# Nanobody designs against a bacterial antibiotic biosynthesis monooxygenase

Target, antibiotic biosynthesis monooxygenase: MPAPALAPLPEPPYVAVVFTSLRAAVDPEGYAAAAAAMDGLAAGQPGYLAHEGVRDPATGLGITVSYWRTEADARAWKAVADHRGAQRLGSERWYADYRVVVAEVTRAYRSGPRPPSEPDPGSEPST

Starting nanobody, numbered sequentially along the chain: EVQLVESGGGVVQPGGSLRLSCVASRIDLRLNDPAWYRQTPGNQRDWLATITSEGLAVYADSVKGRFTVSRDNAKNTVYLQMNSLRPEDTALYYCRDLKLAYWGQGTLVTVSS

The two are predicted to dock like this:
Amino acid sequence: MPAPALAPLPEPPYVAVVFTSLRAAVDPEGYAAAAAAMDGLAAGQPGYLAHEGVRDPATGLGITVSYWRTEADARAWKAVADHRGAQRLGSERWYADYRVVVAEVTRAYRSGPRPPSEPDPGSEPST
Amino acid sequence: EVQLVESGGGVVQPGGSLRLSCVASRIDLRLNDPAWYRQTPGNQRDWLATITSEGLAVYADSVKGRFTVSRDNAKNTVYLQMNSLRPEDTALYYCRDLKLAYWGQGTLVTVSS
């Protein structure tokens, strides 16, 4: 079975928006449709770079990261998402809890094939 | 060199139908959520439809009931069936995987009498 691939990202700087949530036990099919629509809308927004995420089916814990060229782009998307959620998708009913963290990305690293005898000196993230 | 190549555009009369195709190379659409967008000059690209890897199709209100998105995983291809076309559907149509950071050339649909 093919494995998922990580989205390509440009060189920093850019902005990461981390959405961490706990699913409420309501309407899993409606949530799936709402999430797919929001993902489609986000990918069409100015400054969108990528998104990635997982949700643990046992606990309902989900973590999604979206990447934006600038903080202004991320804020503009948040305004669109808030308006659409309030009007059409009822986003407040999907989650028992959630938080959003917005971070400026100053450094980024990606693994790749390495010669077996060589360490990877540049892969450690910043502190 | 990952490519999603759109085709099937053309000139059609109001009320007509077209089917657009989007052929993927170097990515596996079974693991991805391809989506259709359209753009008129001077405007941002508008999201139209997504079909998820699990087969869930979702639509923007402007096209719901007239457009149908589908996929053929054996051909690594996504389709947009467009029925009851209107002059306001005239646009450049794009296929995109939600994880990709680029847009192709698109395929032009013109709806006019």
């Amino acid at each position: 079975m093919p494995a998922p691939a990580l989205a390509p990202l440009p060189e920093p700087p850019y902005v990461a928006v981390v959405f961490t949530s706990l699913r409420a036990a309501v309407d899993p099919e409606g949530y799936a449709a709402a999430a797919a629509a929001m993902d489609g809308l986000a990918a069409g927004q100015p400054g969108y770079l990528a998104h990635e995420g997982v949700r643990d089916p046992a606990t309902g814990l989900g973590i999604t990261v979206s990447y934006w060229r600038t903080e202004a782009d991320a804020r503009a998307w948040k305004a669109v998402a808030d308006h659409r959620g309030a009007q059409r998708l009822g986003s407040e009913r999907w989650y028992a809890d959630y938080r959003v963290v917005v971070a400026e990305v100053t450094r980024a690293y990606r693994s790749g094939p390495r010669p077996p005898s060589e360490p990877d000196p540049g892969s450690e993230p910043s502190t | 060199e990952v490519q999603l190549v759109e085709s099937g555009g053309g000139v059609v009369q109001p009320g007509g139908s077209l089917r657009l195709s989007c052929v993927a190379s170097r990515i596996d659409l079974r693991l991805n959520d391809p989506a259709w967008y359209r753009q008129t000059p001077g405007n941002q690209r508008d999201w139209l439809a997504t079909i998820t890897s699990e087969g869930l199709a979702v639509y923007a209100d402007s096209v719901k009931g007239r457009f149908t998105v589908s996929r053929d995983n054996a051909k690594n291809t996504v389709y947009l069936q467009m029925n009851s076309l209107r002059p306001e559907d005239t646009a450049l149509y794009y296929c995109r995987d939600l994880k990709l950071a680029y847009w192709g050339q698109g395929t032009l649909v013109t709806v006019s009498s």

All structures and binding outcomes here were estimated by computation, and none was measured.

## D28→R + K99→R

According to the model, D28→R + K99→R likely had no effect on binding. In the binder's CDR1, D28 had only grazed target P2, and R28 found no lasting partner. In CDR3, R99 brushed target A5, A7 and H51 just as lysine had. Neither arginine added a firm contact, and the starting design remained the incumbent.

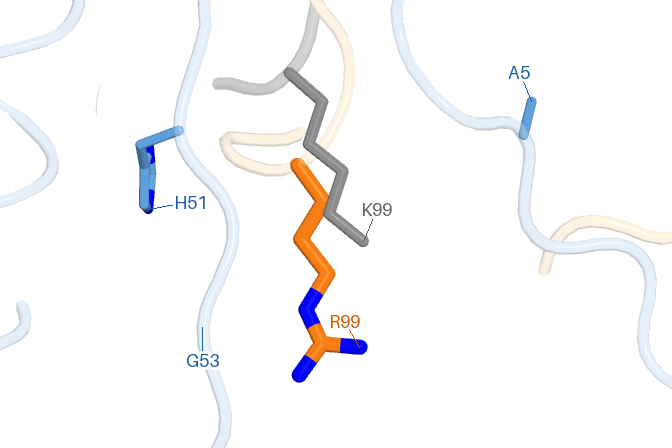
K99→R near target A5, H51 and G53, with the old side chain gray, the new one orange and target residues blue. Throughout, dashed lines are the polar contacts of just the one model drawn; some don't hold up in repeat predictions, and the text doesn't count them.

## L56→F + K99→R

For L56→F + K99→R, predicted affinity fell relative to the incumbent. CDR2 residue L56 had rested on A32 and A33 of the target helix, whereas F56 made no stable contact, so the ring may have suited that small patch poorly. R99 stayed peripheral. Binder V58 picked up target A37, but binder R96 lost its packing on target Y48. Neither replacement was kept.

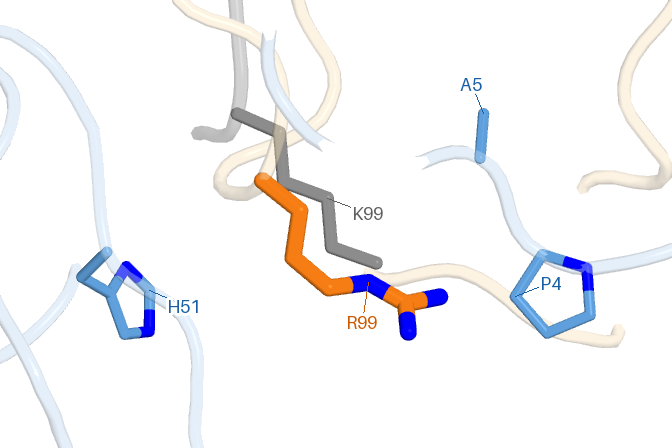
K99→R near target P4, A5 and H51.

## D28→Y + T52→W

The D28→Y + T52→W variant was predicted to bind far less strongly than the incumbent, and was discarded. It could not be placed reliably on the target, so its new contacts were unknown. CDR2 residue T52 had sat at the edge of target A36, and tryptophan may have been too large there, although Y28 could also have contributed.

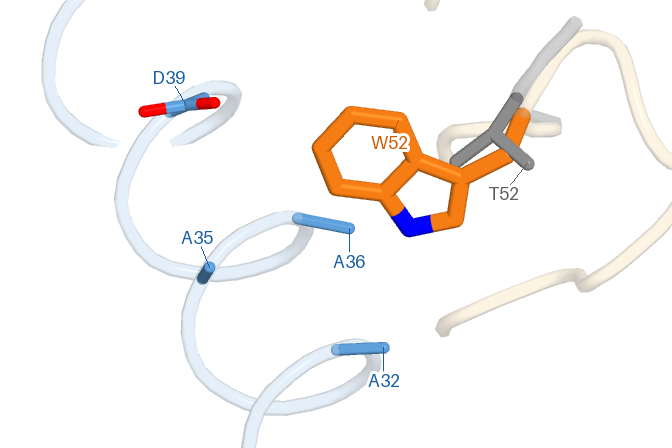
T52→W laid onto the earlier pose, beside target A32, A35, A36 and D39.

## L56→G + R96→S

With L56→G + R96→S, modelled binding came out far weaker, and the incumbent stood. No dependable binding arrangement emerged. Glycine removed the side chain that had covered target A32 and A33. Serine was probably too short to replace CDR3 residue R96, which had hydrogen-bonded to the backbone of target A43 and lain against Y48.

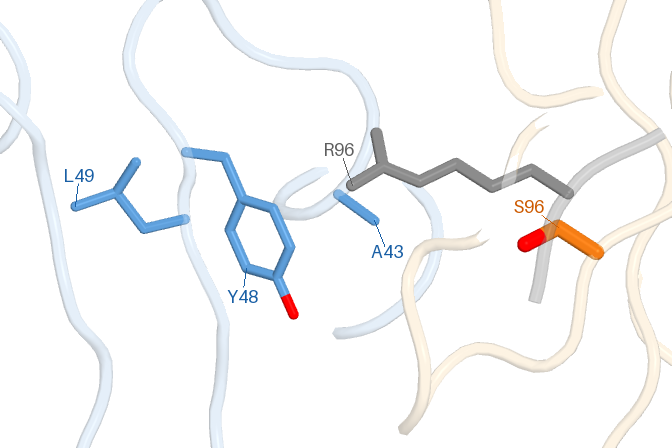
R96→S near target A43, Y48 and L49.

## R96→V + L98→Q

R96→V + L98→Q severely compromised predicted affinity and was dropped. CDR3 residue L98 had packed against target D39 and G40 while its backbone bonded to Y48. Glutamine made that side chain polar, and valine shortened the reach of position 96. Either change could have explained why the model found no convincing pose.

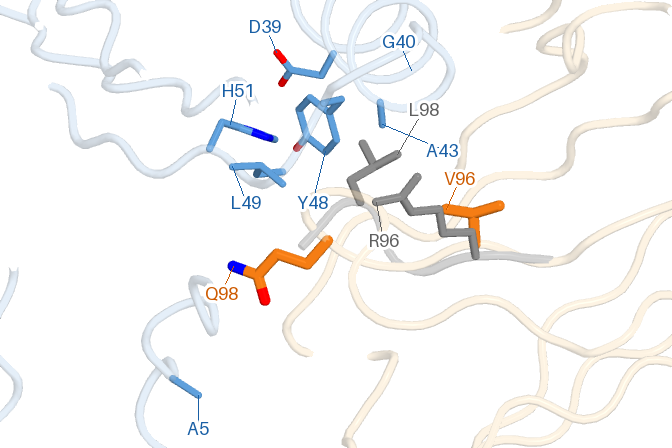
L98→Q and R96→V laid onto the earlier pose, near target D39, G40, A43 and Y48.

## T50→S + K99→R

The model suggested that T50→S + K99→R left binding about the same. In CDR2, serine skimmed target A36 and G40 as threonine had. R99 gained a hydrogen bond to the backbone of target A5, while binder R96 lost its packing on Y48. The two may have offset each other, and the incumbent stayed.

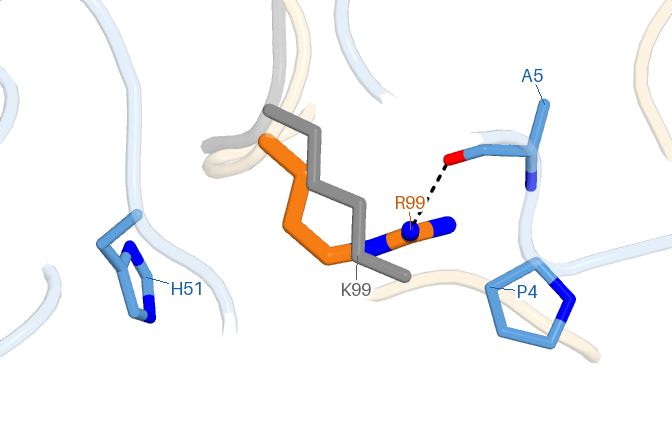
K99→R beside target P4, A5 and H51.

## L31→Y + A101→P

For L31→Y + A101→P, computed affinity rose. In CDR1, L31 had packed on target P2, and tyrosine lay against P4 instead. In CDR3, A101 had hardly reached target L49, whereas proline packed on P8. Both new rings thus met prolines in the target's N-terminal loop, a plausible nonpolar match, though their contributions could not be separated. This design became the incumbent.

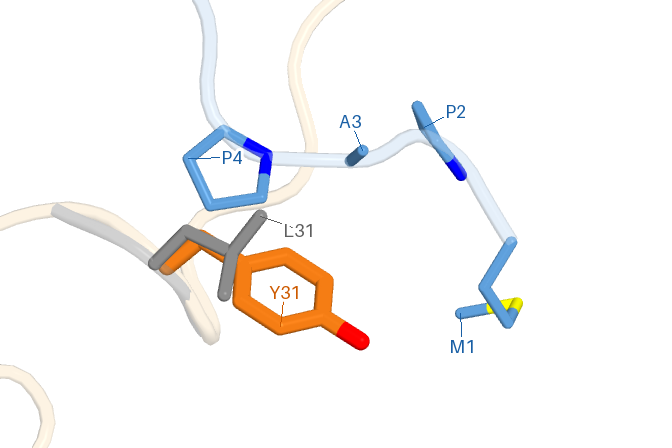
L31→Y beside target M1, P2, A3 and P4.

## R96→F + Y102→I

The R96→F + Y102→I variant was expected to bind far less strongly than the incumbent and was rejected. F96 packed on target A43 but gave up arginine's hydrogen bond and its contact with Y48. In CDR3, I102 lost tyrosine's light touch on target P8. The binder shifted, Y31 left target P4, and L98 lost its backbone bond to Y48.

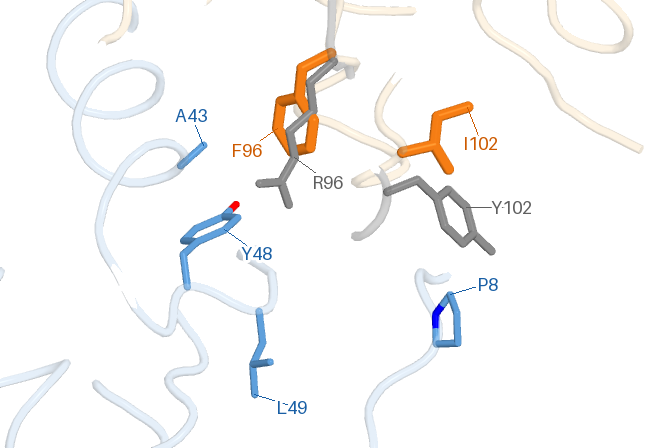
R96→F and Y102→I with target P8, A43, Y48 and L49.

## Y31→W + R96→Y

With Y31→W + R96→Y, predicted binding came out weaker, so the incumbent held. W31 did not keep tyrosine's contact with target P4. Like phenylalanine, Y96 packed on target A43 but not Y48, and binder L98 again lost its backbone bond. The repetition suggested that a rigid ring at 96 disturbed how CDR3 lay against the target.

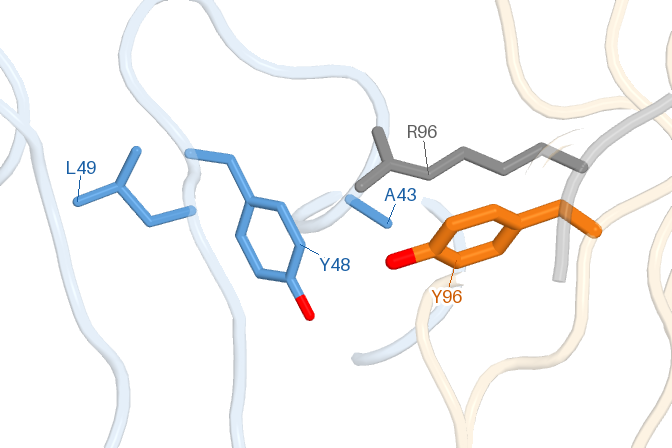
R96→Y near target A43, Y48 and L49.

## N32→E + R96→K

N32→E + R96→K boosted predicted affinity and became the incumbent. CDR1 position 32 had no persistent target contact before or after. K96 gave up the hydrogen bond to target A43 but packed on both A43 and Y48. Nearby, binder L98 gained target H51, and K99 bonded to the A5 backbone and packed on A7. A slimmer, still flexible cation may have let CDR3 settle, although an indirect effect of E32 remained possible.

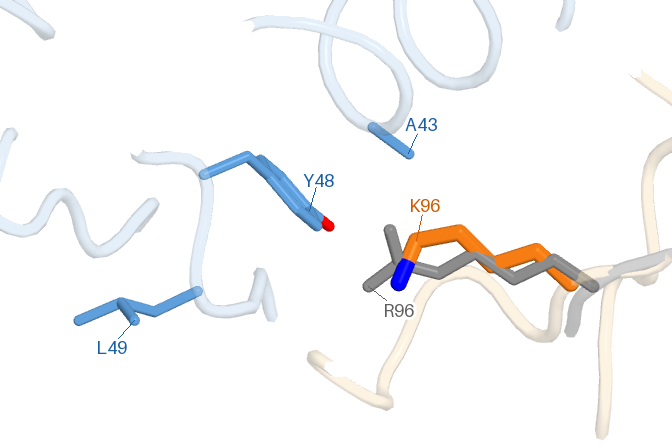
R96→K near target A43, Y48 and L49.

## R30→D + K99→R

By the model's estimate, R30→D + K99→R likely made no difference to binding, and it was not kept. In CDR1, D30 lost arginine's packing on target P2. R99 retained the bond to A5 and traded packing on A7 for a backbone-to-backbone bond with H51. Binder L100 and Y102 gained target A7 and P8, respectively, while L98 lost its packing on H51. Gains and losses apparently balanced.

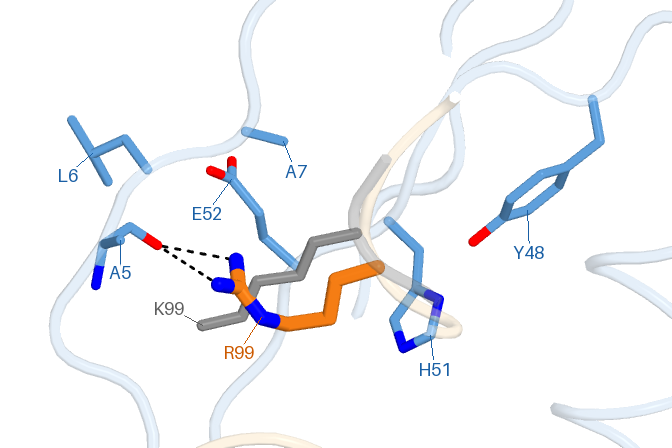
K99→R among target A5, A7, Y48 and H51.

## R30→K + L56→R

For R30→K + L56→R, modelled affinity fell, leaving the incumbent in place. R56 still packed on target A32 and A33 and added a salt bridge to E29. However, K30 lost target P2, and binder Y31, K96 and L98 lost packing on target A3, Y48 and H51, respectively. The new ion pair seemingly did not make up for loosening elsewhere.

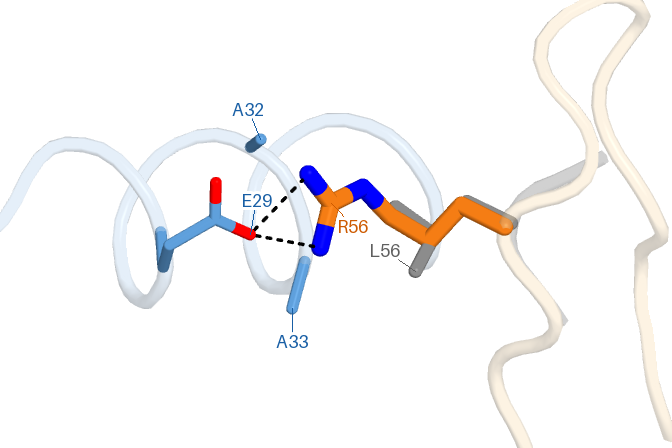
L56→R beside target E29, A32 and A33.

## V58→R + Y102→F

The V58→R + Y102→F variant was computed to bind far less strongly, had no trustworthy pose and was set aside. CDR2 residue V58 had nestled against target A33, A36 and A37, while Y102 had no firm contact. A long, charged side chain on that alanine patch seemed the likelier problem, though it was not tested alone.

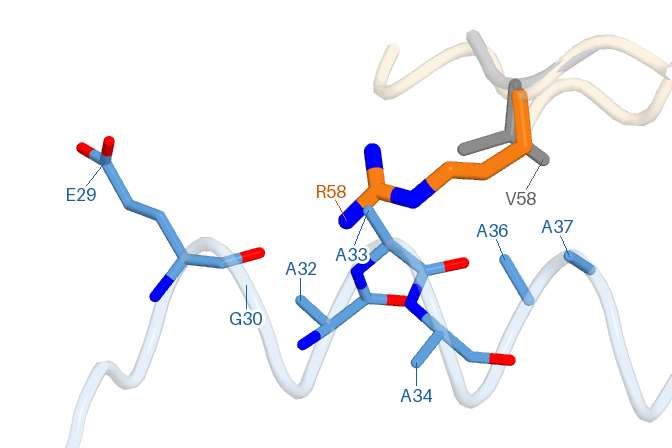
V58→R laid onto the earlier pose, against target A33, A36 and A37.

## T52→D + K99→F

With T52→D + K99→F, predicted binding came out far weaker, and neither replacement survived. The model could not settle on a complex. Phenylalanine lacked the side-chain donor with which lysine could bond to the backbone of target A5, and aspartate put a charge near the nonpolar target residue A36.

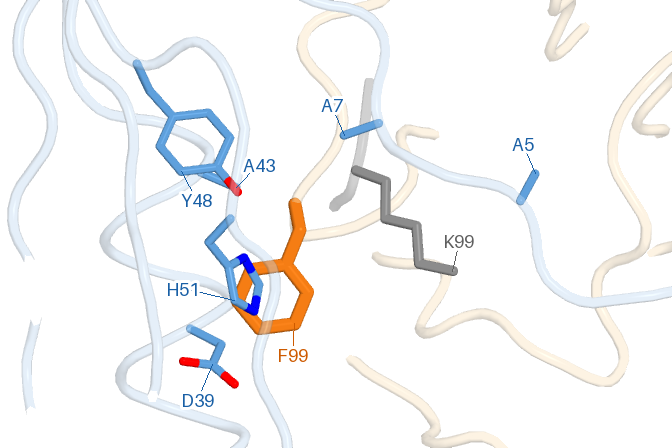
K99→F laid onto the earlier pose, near target A5, A7, Y48 and H51.

## P34→M + K99→R

P34→M + K99→R raised predicted affinity and became the incumbent. Neither proline nor methionine at CDR1 position 34 held a target contact. R99 kept the bond to target A5 and added the backbone bond with H51. Binder T50 now packed on target A36 and bonded to its backbone, and L100 gained A7, although Y31 and L98 lost packing on A3 and H51. Because earlier R99 designs had brought no gain, M34 may have helped indirectly, perhaps by relaxing the neighboring backbone.

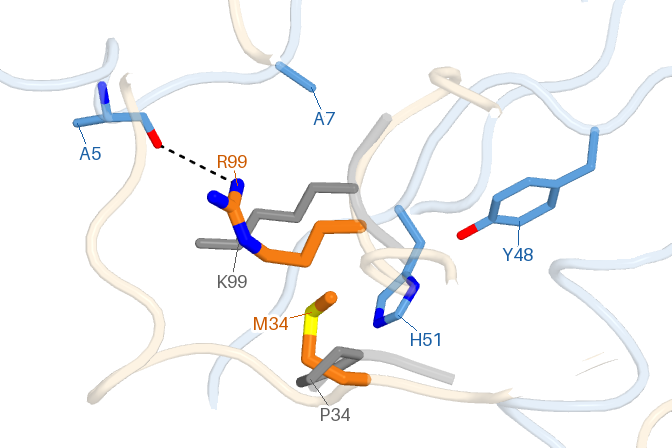
K99→R and P34→M, with target A5, A7, Y48 and H51.

## R99→I + P101→Q

From what the model showed, R99→I + P101→Q likely diminished binding greatly, and it was not adopted. No credible pose was found. Isoleucine could not donate a side-chain hydrogen bond to target A5, and glutamine replaced the compact ring that had packed on target P8 and L49. Either loss could have unsettled CDR3.

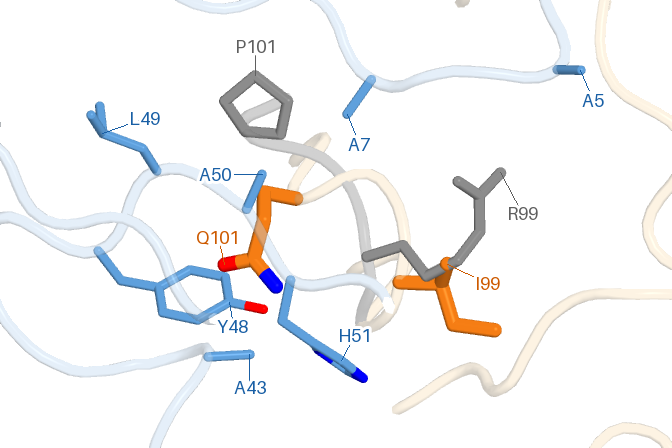
R99→I and P101→Q laid onto the earlier pose, near target A5, A7, L49 and H51.

## T52→D + Y102→W

For T52→D + Y102→W, expected affinity fell, and the incumbent remained. D52 lost threonine's marginal contact with target A36, while W102 packed on target P8 as tyrosine had. These small changes did not explain the decline well, although both designs containing D52 had now fared worse.

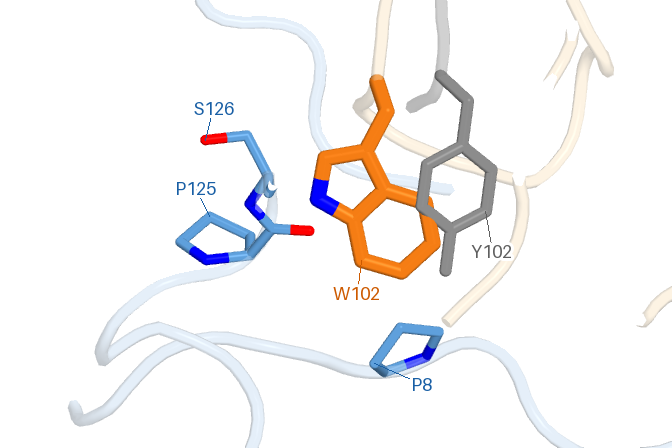
Y102→W with target P8, P125 and S126.

## The final design and what the target favored

The best design carried L31→Y + N32→E + P34→M + R96→K + K99→R + A101→P and was predicted, with a confidently modelled interface, to bind far better than the start.

Final nanobody: EVQLVESGGGVVQPGGSLRLSCVASRIDLRYEDMAWYRQTPGNQRDWLATITSEGLAVYADSVKGRFTVSRDNAKNTVYLQMNSLRPEDTALYYCKDLRLPYWGQGTLVTVSS

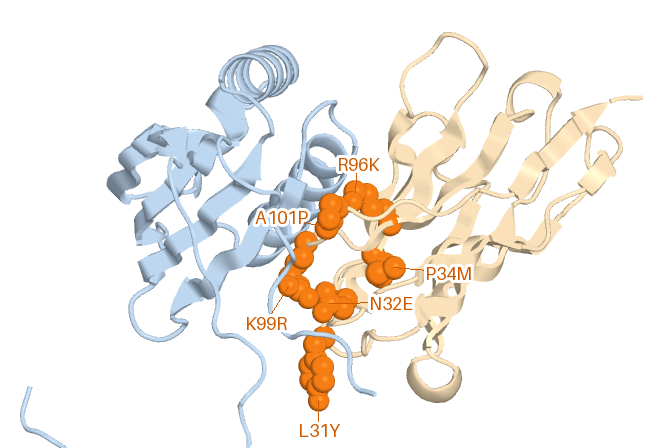
The whole final complex, with the target pale blue, the binder pale orange and side chains that differ from the start as orange spheres.

The predictions favored nonpolar or uncharged cover for the target's alanine- and glycine-rich helix. Binder L56 met A32, V58 met A33, A36 and A37, and T50 bonded to the A36 backbone. Framework residues W47, Y37 and W103, never varied, covered A37, G40, L41 and G44, with Y37 bonding to the G40 backbone, while Q44 rested on target P46.

In CDR3, the predictions favored a long, flexible cation at 96, with lysine against target A43 and Y48 in the best design. L98 supplied nonpolar packing on D39, G40 and A43, plus backbone bonds to Y48 and H51. Lysine or arginine at 99 could reach the A5 backbone, and L100, P101 and Y102 provided nonpolar surfaces for A7, P8 and L49.

Since replacements always came in pairs, the cautions were inferences. The predictions argued against short or aromatic residues at 96, hydrophobic ones at 99, glutamine at 98 or 101, tryptophan or aspartate at 52, arginine at 58, and glycine, phenylalanine or arginine at 56. Binder D33 still lay near the like-charged target D39, a possible liability that went untested.